Mutations of a nanobody designed against a catechol 2,3-dioxygenase-like enzyme

The target was a catechol 2,3-dioxygenase-like lactoylglutathione lyase family enzyme from Flavobacteriaceae.

Target sequence: MPIQFKRATLLVADLKKSLSIYSDILGFSVNYIKKSEDDSYSYPVFNLPKNAQVTFCALDSPSQKRTFALTEVKEYKLPEPKGPRMAVLVLQVDDLKKMISNIASLGLETLDFLKDTTDGESYLEQAFIDFDGHLILLYEILKE

Starting nanobody, numbered sequentially along the chain: EVQLVESGGGLVQAGGSLRLSCVASGIILDDSILAWYRQPPGNERDWVATIYLSKLNYADSVKGRFTVSRDNAKNTLYLQMNSLEPEDTATYYCWDLFDKIWGQGTLVTVSS

Predicted complex (target, then binder):
């Protein structure tokens, strides 16, 4: 059986704040929210201490069930990233400029806008940093 | 209970300046996301500016002319509006994103 991408998971400090981005603006839908058990595999996977309180939120995109997730971590302060950003989540969207304006209205950092062409197809690209320091790159494929 | 009260609106000539204030009470959160929105007559509310921690974000239409700031000792959010244009005429609202609370609004009218 070939490899299949199942989902990405981001650790977040405040699920409600993160859902204002990923659900309210970007259009992911909450599939379910579940507080993790004390023996959850999330603790060794994310190298979290036992006193951390972990809640899992599975998200659907419009076309794919449970393809994204947010793991809320309470009672443990998540580190603020420093140095080079080590990962990016890349999402295709419609109307990039409107999406970025809505992101900026949440007080989040946005990076410089880029227009580029690859293999005869034009793209608009712009990244933002979410409340927890995760790098998200949005792009829009232009007609023509 | 969280309450936001805007003030400082009024009639001003094009090219003029005005400073709006939003006094907040009942805010319990350590880090609030506070924003200014405006509703031009007969239109929907538009985002103007947001302050979150040390980050200041502005809508393109007001960049370079408007400045958002906060005085934590007075629990007050400000919007300094310079080089006002007739298109800036609107009711200006203060918004607390996390608590989802609006103020009552303050009317700014910019005459030509």

All structures and outcomes here were predicted by computation, and none was tested experimentally.

The first candidate carried I33→V in CDR1 of the nanobody, where isoleucine lay against target L106 and F131. It was predicted to be a hit comparable to its parent, the starting design. Valine reached the same residues, while nanobody K55 gained contact with target E109 and nanobody F98 with target F131. The extra methyl group of isoleucine seemed dispensable, and the parent was retained.

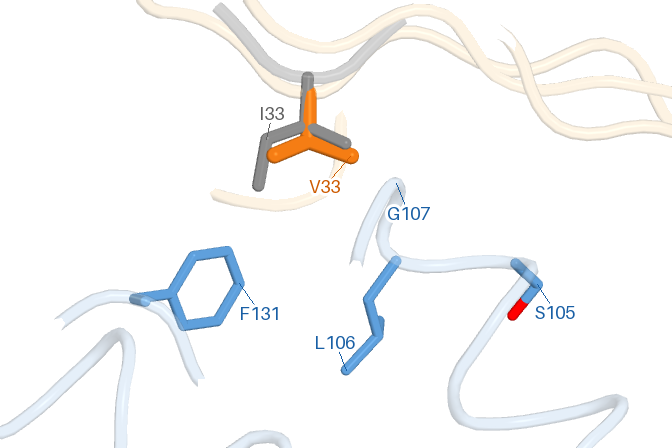
I33→V near target L106 and F131, with the old side chain in gray, the new one in orange and target residues in blue. In every panel, a dashed line is a polar contact in that particular model; the description keeps to bonds found in a majority of the models.

The next mutation was L97→V in CDR3, where leucine rested on target L106. The resulting nanobody was predicted to be a far tighter binder than the parent. Valine only grazed target S105 and L106, and nanobody K55 came into contact with target E109. The contacts did not readily explain so large a gain, although a shorter side chain may have let the nanobody settle more comfortably against the end of the target helix. This candidate became the parent.

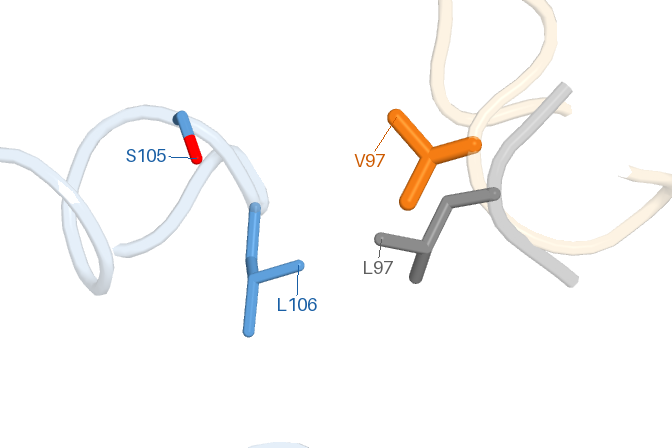
L97→V beside target S105 and L106.

L56→T altered a CDR2 residue that had no persistent contact with the target. In the prediction, the nanobody held on about as tightly as the parent did. Threonine also stayed clear of the target, and the neighboring N57 lost its contact with target G107 at no evident cost. Position 56 probably contributed little to recognition, and the mutation was not kept.

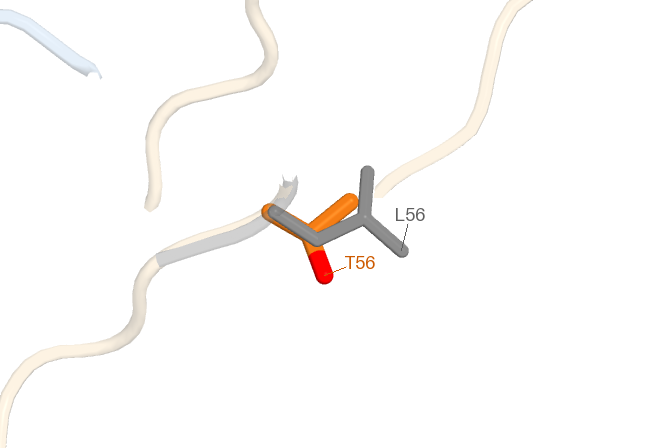
L56→T, with no target residue near enough to be drawn.

I33→M and Y52→M were introduced together. The isoleucine had touched target L106 and F131, and the CDR2 tyrosine had covered target G107 and F131. With both mutations, the nanobody was predicted to bind much less tightly. No reliable binding geometry emerged. Replacing a branched side chain and a flat ring with flexible methionines may have loosened the fit around target F131, but their effects could not be separated. The parent was unchanged.

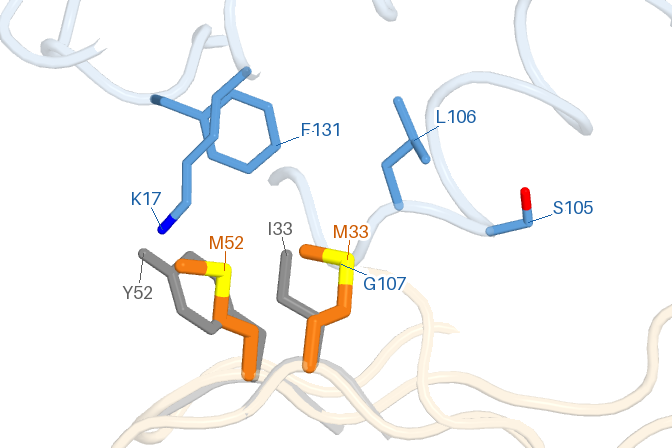
Y52→M and I33→M laid onto the parent's pose, near target L106, G107 and F131.

Another candidate combined Y52→S with V97→F, replacing the tyrosine over target G107 and F131 and the valine that skimmed target S105 and L106. Relative to the parent, the pair greatly weakened the predicted association. The nanobody could not be placed with confidence. Serine may have left the tyrosine's surface uncovered, and phenylalanine may have crowded a site where valine had outperformed leucine. Neither mutation was carried forward.

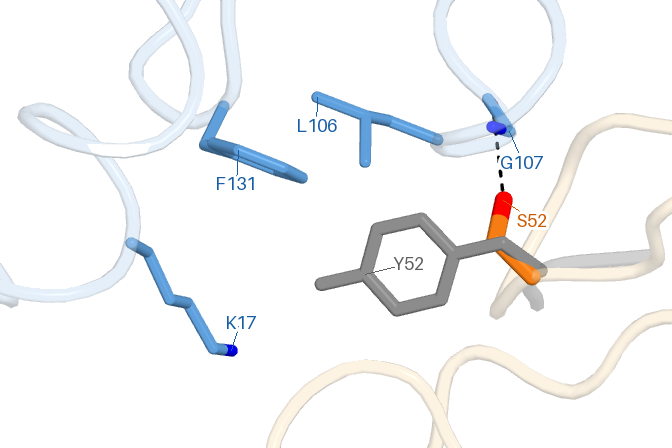
Y52→S near target G107 and F131.

Y52→R was paired with L53→G in CDR2. The tyrosine had lain on target G107 and F131, whereas the leucine had no lasting target contact. This candidate was a stronger predicted hit than the parent. Arginine preserved the tyrosine's packing and added a hydrogen bond to the backbone of target G107, while glycine remained out of contact. Arginine can lay its long chain against a nonpolar surface while donating to a backbone carbonyl, which plausibly suited this loop. Glycine might also have helped by letting CDR2 adjust, so the gain belonged to the pair, and both entered the new parent.

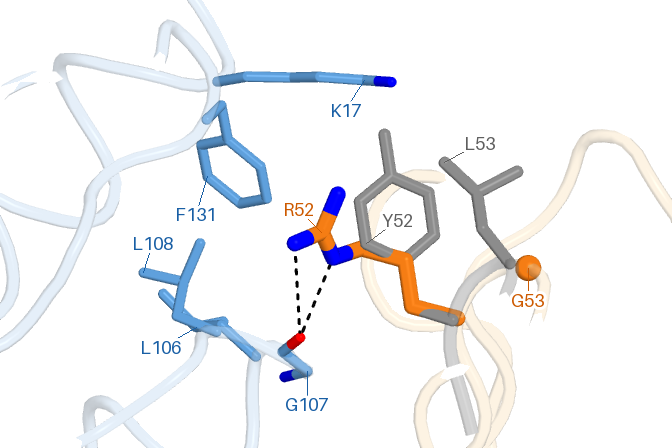
Y52→R and L53→G beside target L106, G107, L108 and F131.

I33→V was then combined with K55→I in CDR2. In this parent, I33 touched target F131 and K55 lay against target E109. The resulting nanobody was predicted to be a tighter binder. V33 only brushed target L106 and G107, I55 kept the contact with target E109, and nanobody N57 lost contact with target G107. Giving up a lysine beside a glutamate might seem costly, but the lysine had shown packing without a salt bridge. A more rigid, branched side chain may have fitted the nonpolar stem of the glutamate better. The double mutant became the parent.

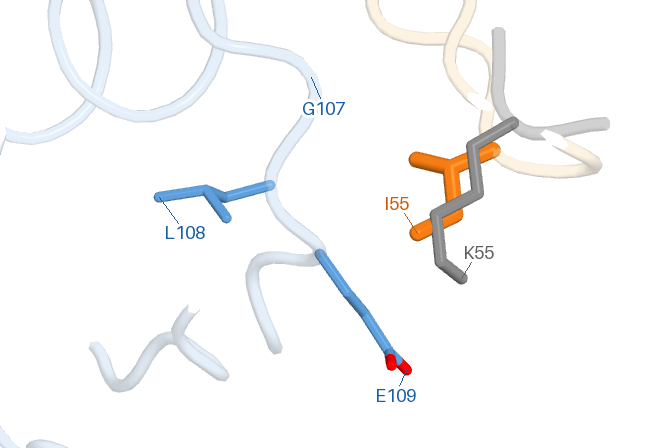
K55→I beside target G107, L108 and E109.

F98→W enlarged the CDR3 ring that rested on target K17 and F131. After this mutation, the nanobody was expected to hold the target about as tightly as the parent did. Tryptophan kept those contacts and also reached target S20. Either ring could apparently lie against the lysine's hydrocarbon chain and the target phenylalanine, and the added reach brought no clear benefit. F98 was retained.

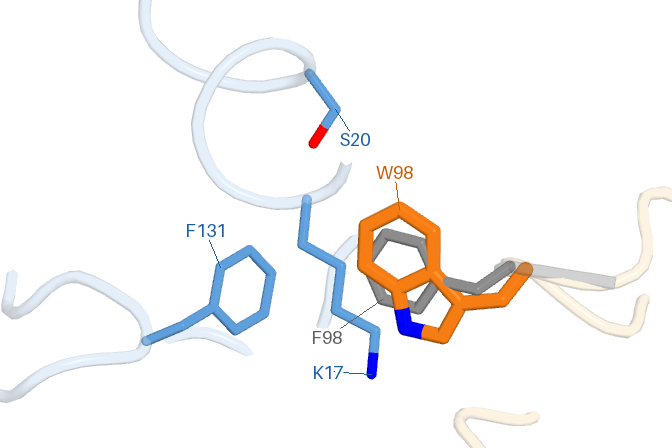
F98→W near target K17, S20 and F131.

V33→I restored the original CDR1 residue in place of the valine that lightly touched target L106 and G107. With it, the nanobody appeared in the prediction to bind just as tightly. Isoleucine regained contact with target F131. Because the two residues were again interchangeable, the earlier gain from I33→V with K55→I most likely came from K55→I. The parent kept V33.

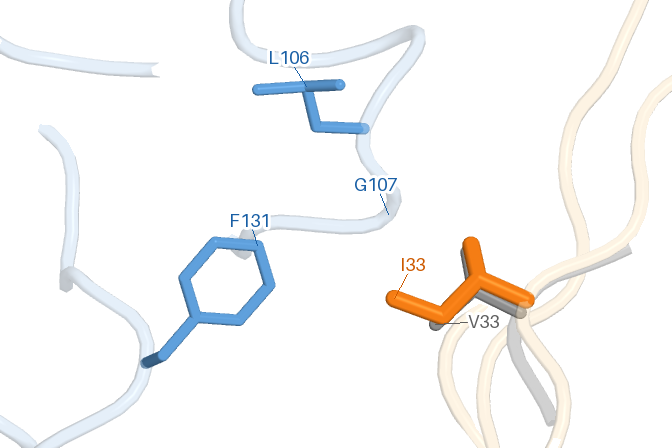
V33→I near target L106, G107 and F131.

I55→Y and N57→E were made together in CDR2. I55 had rested on target E109, while N57 had packed against target A104 and hydrogen bonded to the backbone of target A104 and L108. Relative to the parent, these mutations sharply weakened the computed association, and no dependable pose was found. An asparagine amide can both donate and accept hydrogen bonds, whereas a charged glutamate can only accept them and might be repelled by target E109. The bulk of tyrosine could also have interfered. The candidate was set aside.

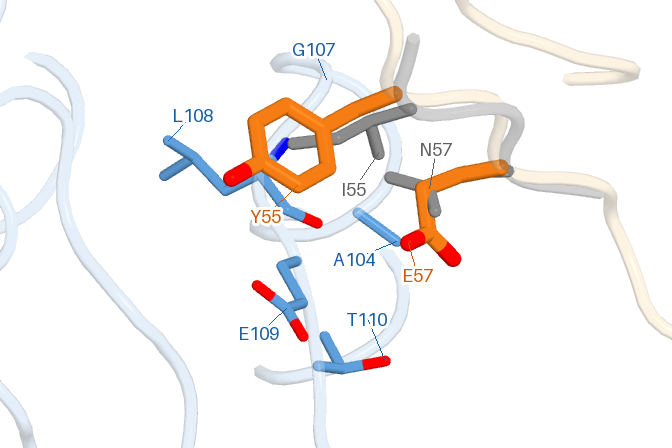
N57→E and I55→Y near target A104, L108 and E109.

V33→K was combined with R52→K. The valine had grazed target L106 and G107, and the arginine had packed on target G107 and F131 while bonding to the G107 backbone. This candidate was predicted to be a much weaker hit, and its placement on the target was uncertain. Lysine kept the charge at position 52 but lacked arginine's flat, multiply donating head, and at position 33 it put a charge beside a largely nonpolar patch. Either change could have been responsible, and the parent stood.

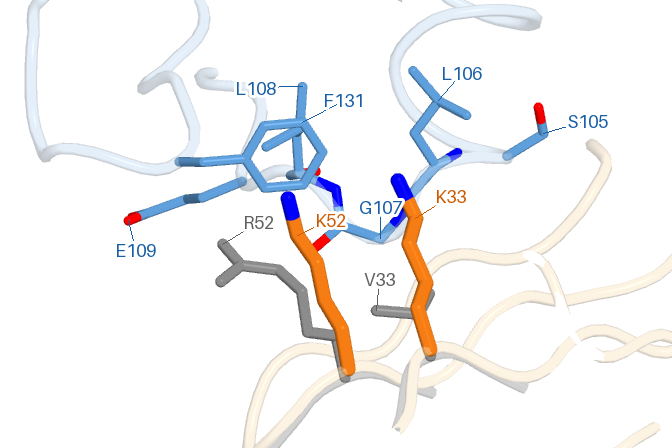
R52→K and V33→K laid onto the parent's pose, near target L106, G107 and F131.

A further candidate carried N57→D and F98→R, replacing the amide bonded to the backbone of target A104 and L108 and the ring lying on target K17 and F131. It was predicted to be a far looser binder than the parent and had no well-supported pose. Aspartate is about the size of asparagine but cannot donate to a carbonyl, and arginine would have brought a positive charge close to target K17. Both were plausible liabilities, and neither mutation was kept.

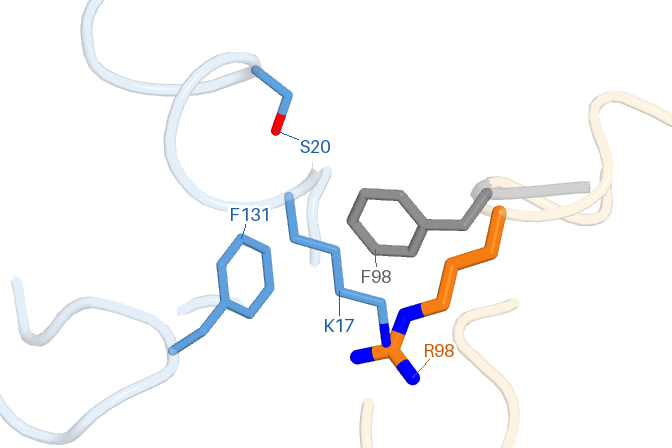
F98→R laid onto the parent's pose, near target K17, S20 and F131.

V33→Y and R52→F placed aromatic rings where valine had skimmed target L106 and G107 and arginine had engaged target G107 and F131. After these mutations, the modelled nanobody held on much more loosely than the parent, with no settled position on the target. Phenylalanine could not supply arginine's side-chain hydrogen bond. Since the similar tyrosine had been accommodated at position 52, however, crowding by a second ring at position 33 may also have mattered. The parent was retained.

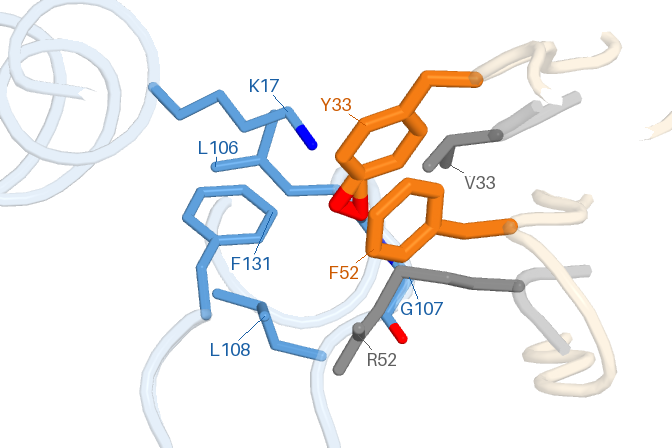
R52→F and V33→Y near target L106, G107 and F131.

R52→H was paired with I55→A. The arginine had bonded to the backbone of target G107 and packed on G107 and F131, and the isoleucine had lain against target E109. With this pair, the nanobody was predicted to bind far less tightly. Histidine reproduced the arginine's contacts, including the hydrogen bond, but alanine lost target E109 and only grazed G107. This pointed toward lost packing at position 55, although histidine may have made the same contacts less well. The pair was not adopted.

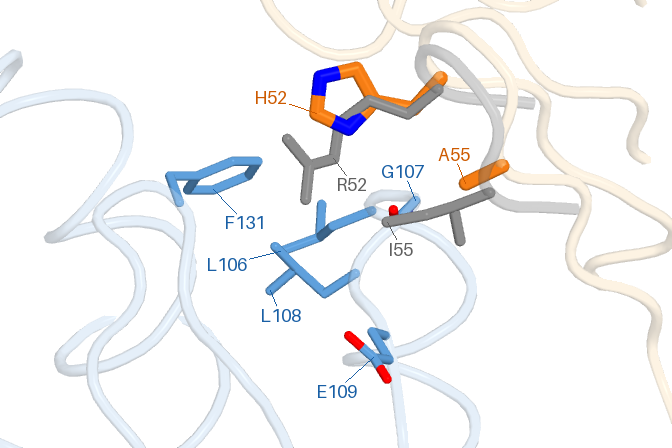
R52→H and I55→A near target G107, E109 and F131.

N57→W and F98→E replaced the asparagine bonded to the backbone of target A104 and L108 and the phenylalanine resting on target K17 and F131. Relative to the parent, they greatly weakened the predicted association, leaving no credible pose. Tryptophan was probably too large for the asparagine's site, and glutamate gave up the aromatic surface. Any attraction between glutamate and target K17 was evidently not enough to rescue the pair, and the parent was unchanged.

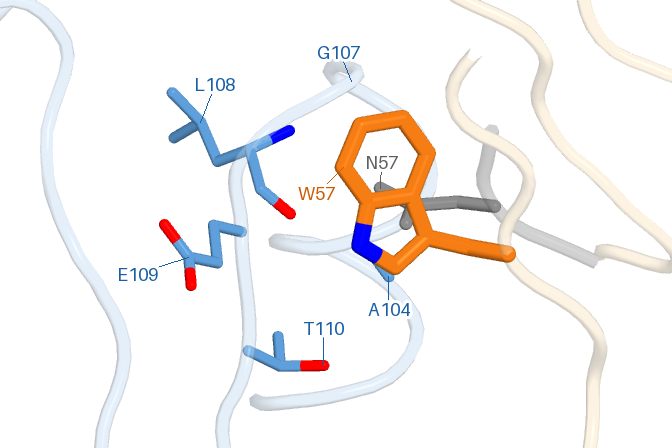
N57→W near target A104, G107, L108 and E109.

R52→F and N57→Y changed the CDR2 residues that bonded to the target backbone, at G107 for the arginine and at A104 and L108 for the asparagine. This candidate was a much weaker predicted hit than the parent, and its binding mode was unresolved. The rings offered nonpolar surface but probably could not reproduce the polar contacts along that stretch of backbone. The individual effects remained unknown, and the candidate was dropped.

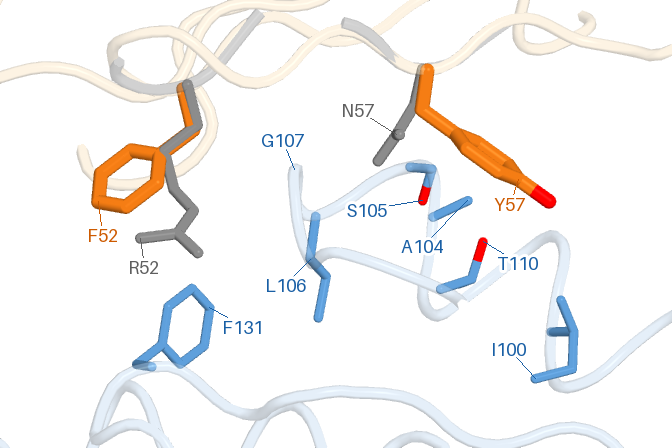
R52→F and N57→Y laid onto the parent's pose, near target A104, G107 and F131.

N57→R was combined with F98→L. The asparagine had bonded to the backbone of target A104 and L108, and the phenylalanine had touched target K17 and F131. The resulting nanobody was predicted to be a far looser binder. Arginine packed against target A104, G107 and E109 and kept the hydrogen bond to L108, but lost the one to A104. Leucine still touched target K17 but no longer reached F131. The broader packing of arginine apparently did not offset these losses, and the parent was kept.

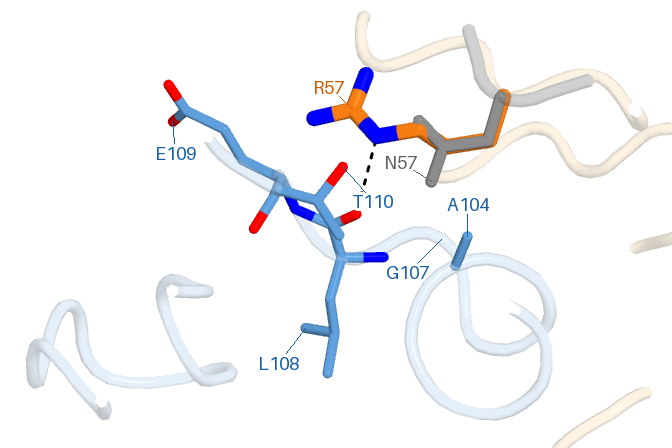
N57→R near target A104, G107, L108 and E109.

The best design overall carried I33→V, Y52→R, L53→G, K55→I and L97→V. It was predicted to bind far more tightly than the starting nanobody, through a confidently modelled interface.

Final sequence: EVQLVESGGGLVQAGGSLRLSCVASGIILDDSVLAWYRQPPGNERDWVATIRGSILNYADSVKGRFTVSRDNAKNTLYLQMNSLEPEDTATYYCWDVFDKIWGQGTLVTVSS

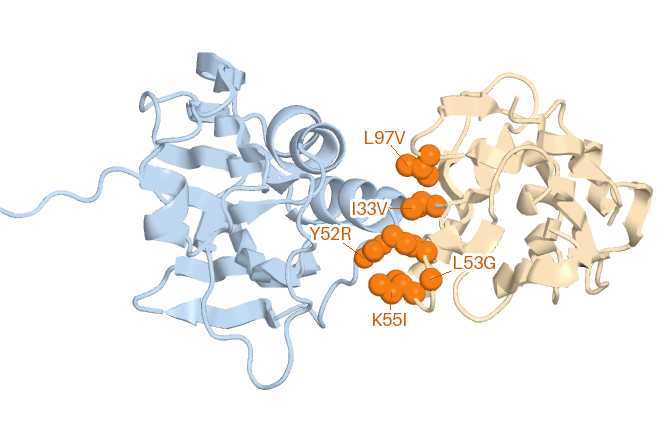
The final complex, with the target in pale blue, the nanobody in pale orange and side chains differing from the start as orange spheres.

Overall, the predictions favored a binder that hydrogen bonded to the target backbone from A104 to L108 and packed against the side chains around it. Nanobody T50 bonded to target S105, R52 to G107, and N57 to A104 and L108. These sites appeared to suit a small hydroxyl at position 50, a long donor able to cover target F131 at 52, and a compact neutral amide at 57. Packing came from framework W47 on target A104 and S105, a branched aliphatic residue at 55 on target E109, and phenylalanine or tryptophan at 98 on target K17 and F131. W47 and T50 were never varied, so their importance was inferred from contacts alone.

The predictions also favored modest nonpolar residues at the edge of the interface, with valine over leucine at nanobody position 97 and either valine or isoleucine at 33. They disfavored candidates that replaced N57, removed the ring at 98, shrank 55 to alanine, put large or charged residues at 33 or a ring at 97, or exchanged R52 for lysine, histidine or phenylalanine. Each of those losses came from a double mutant, so they argued against the combinations more firmly than against any single residue.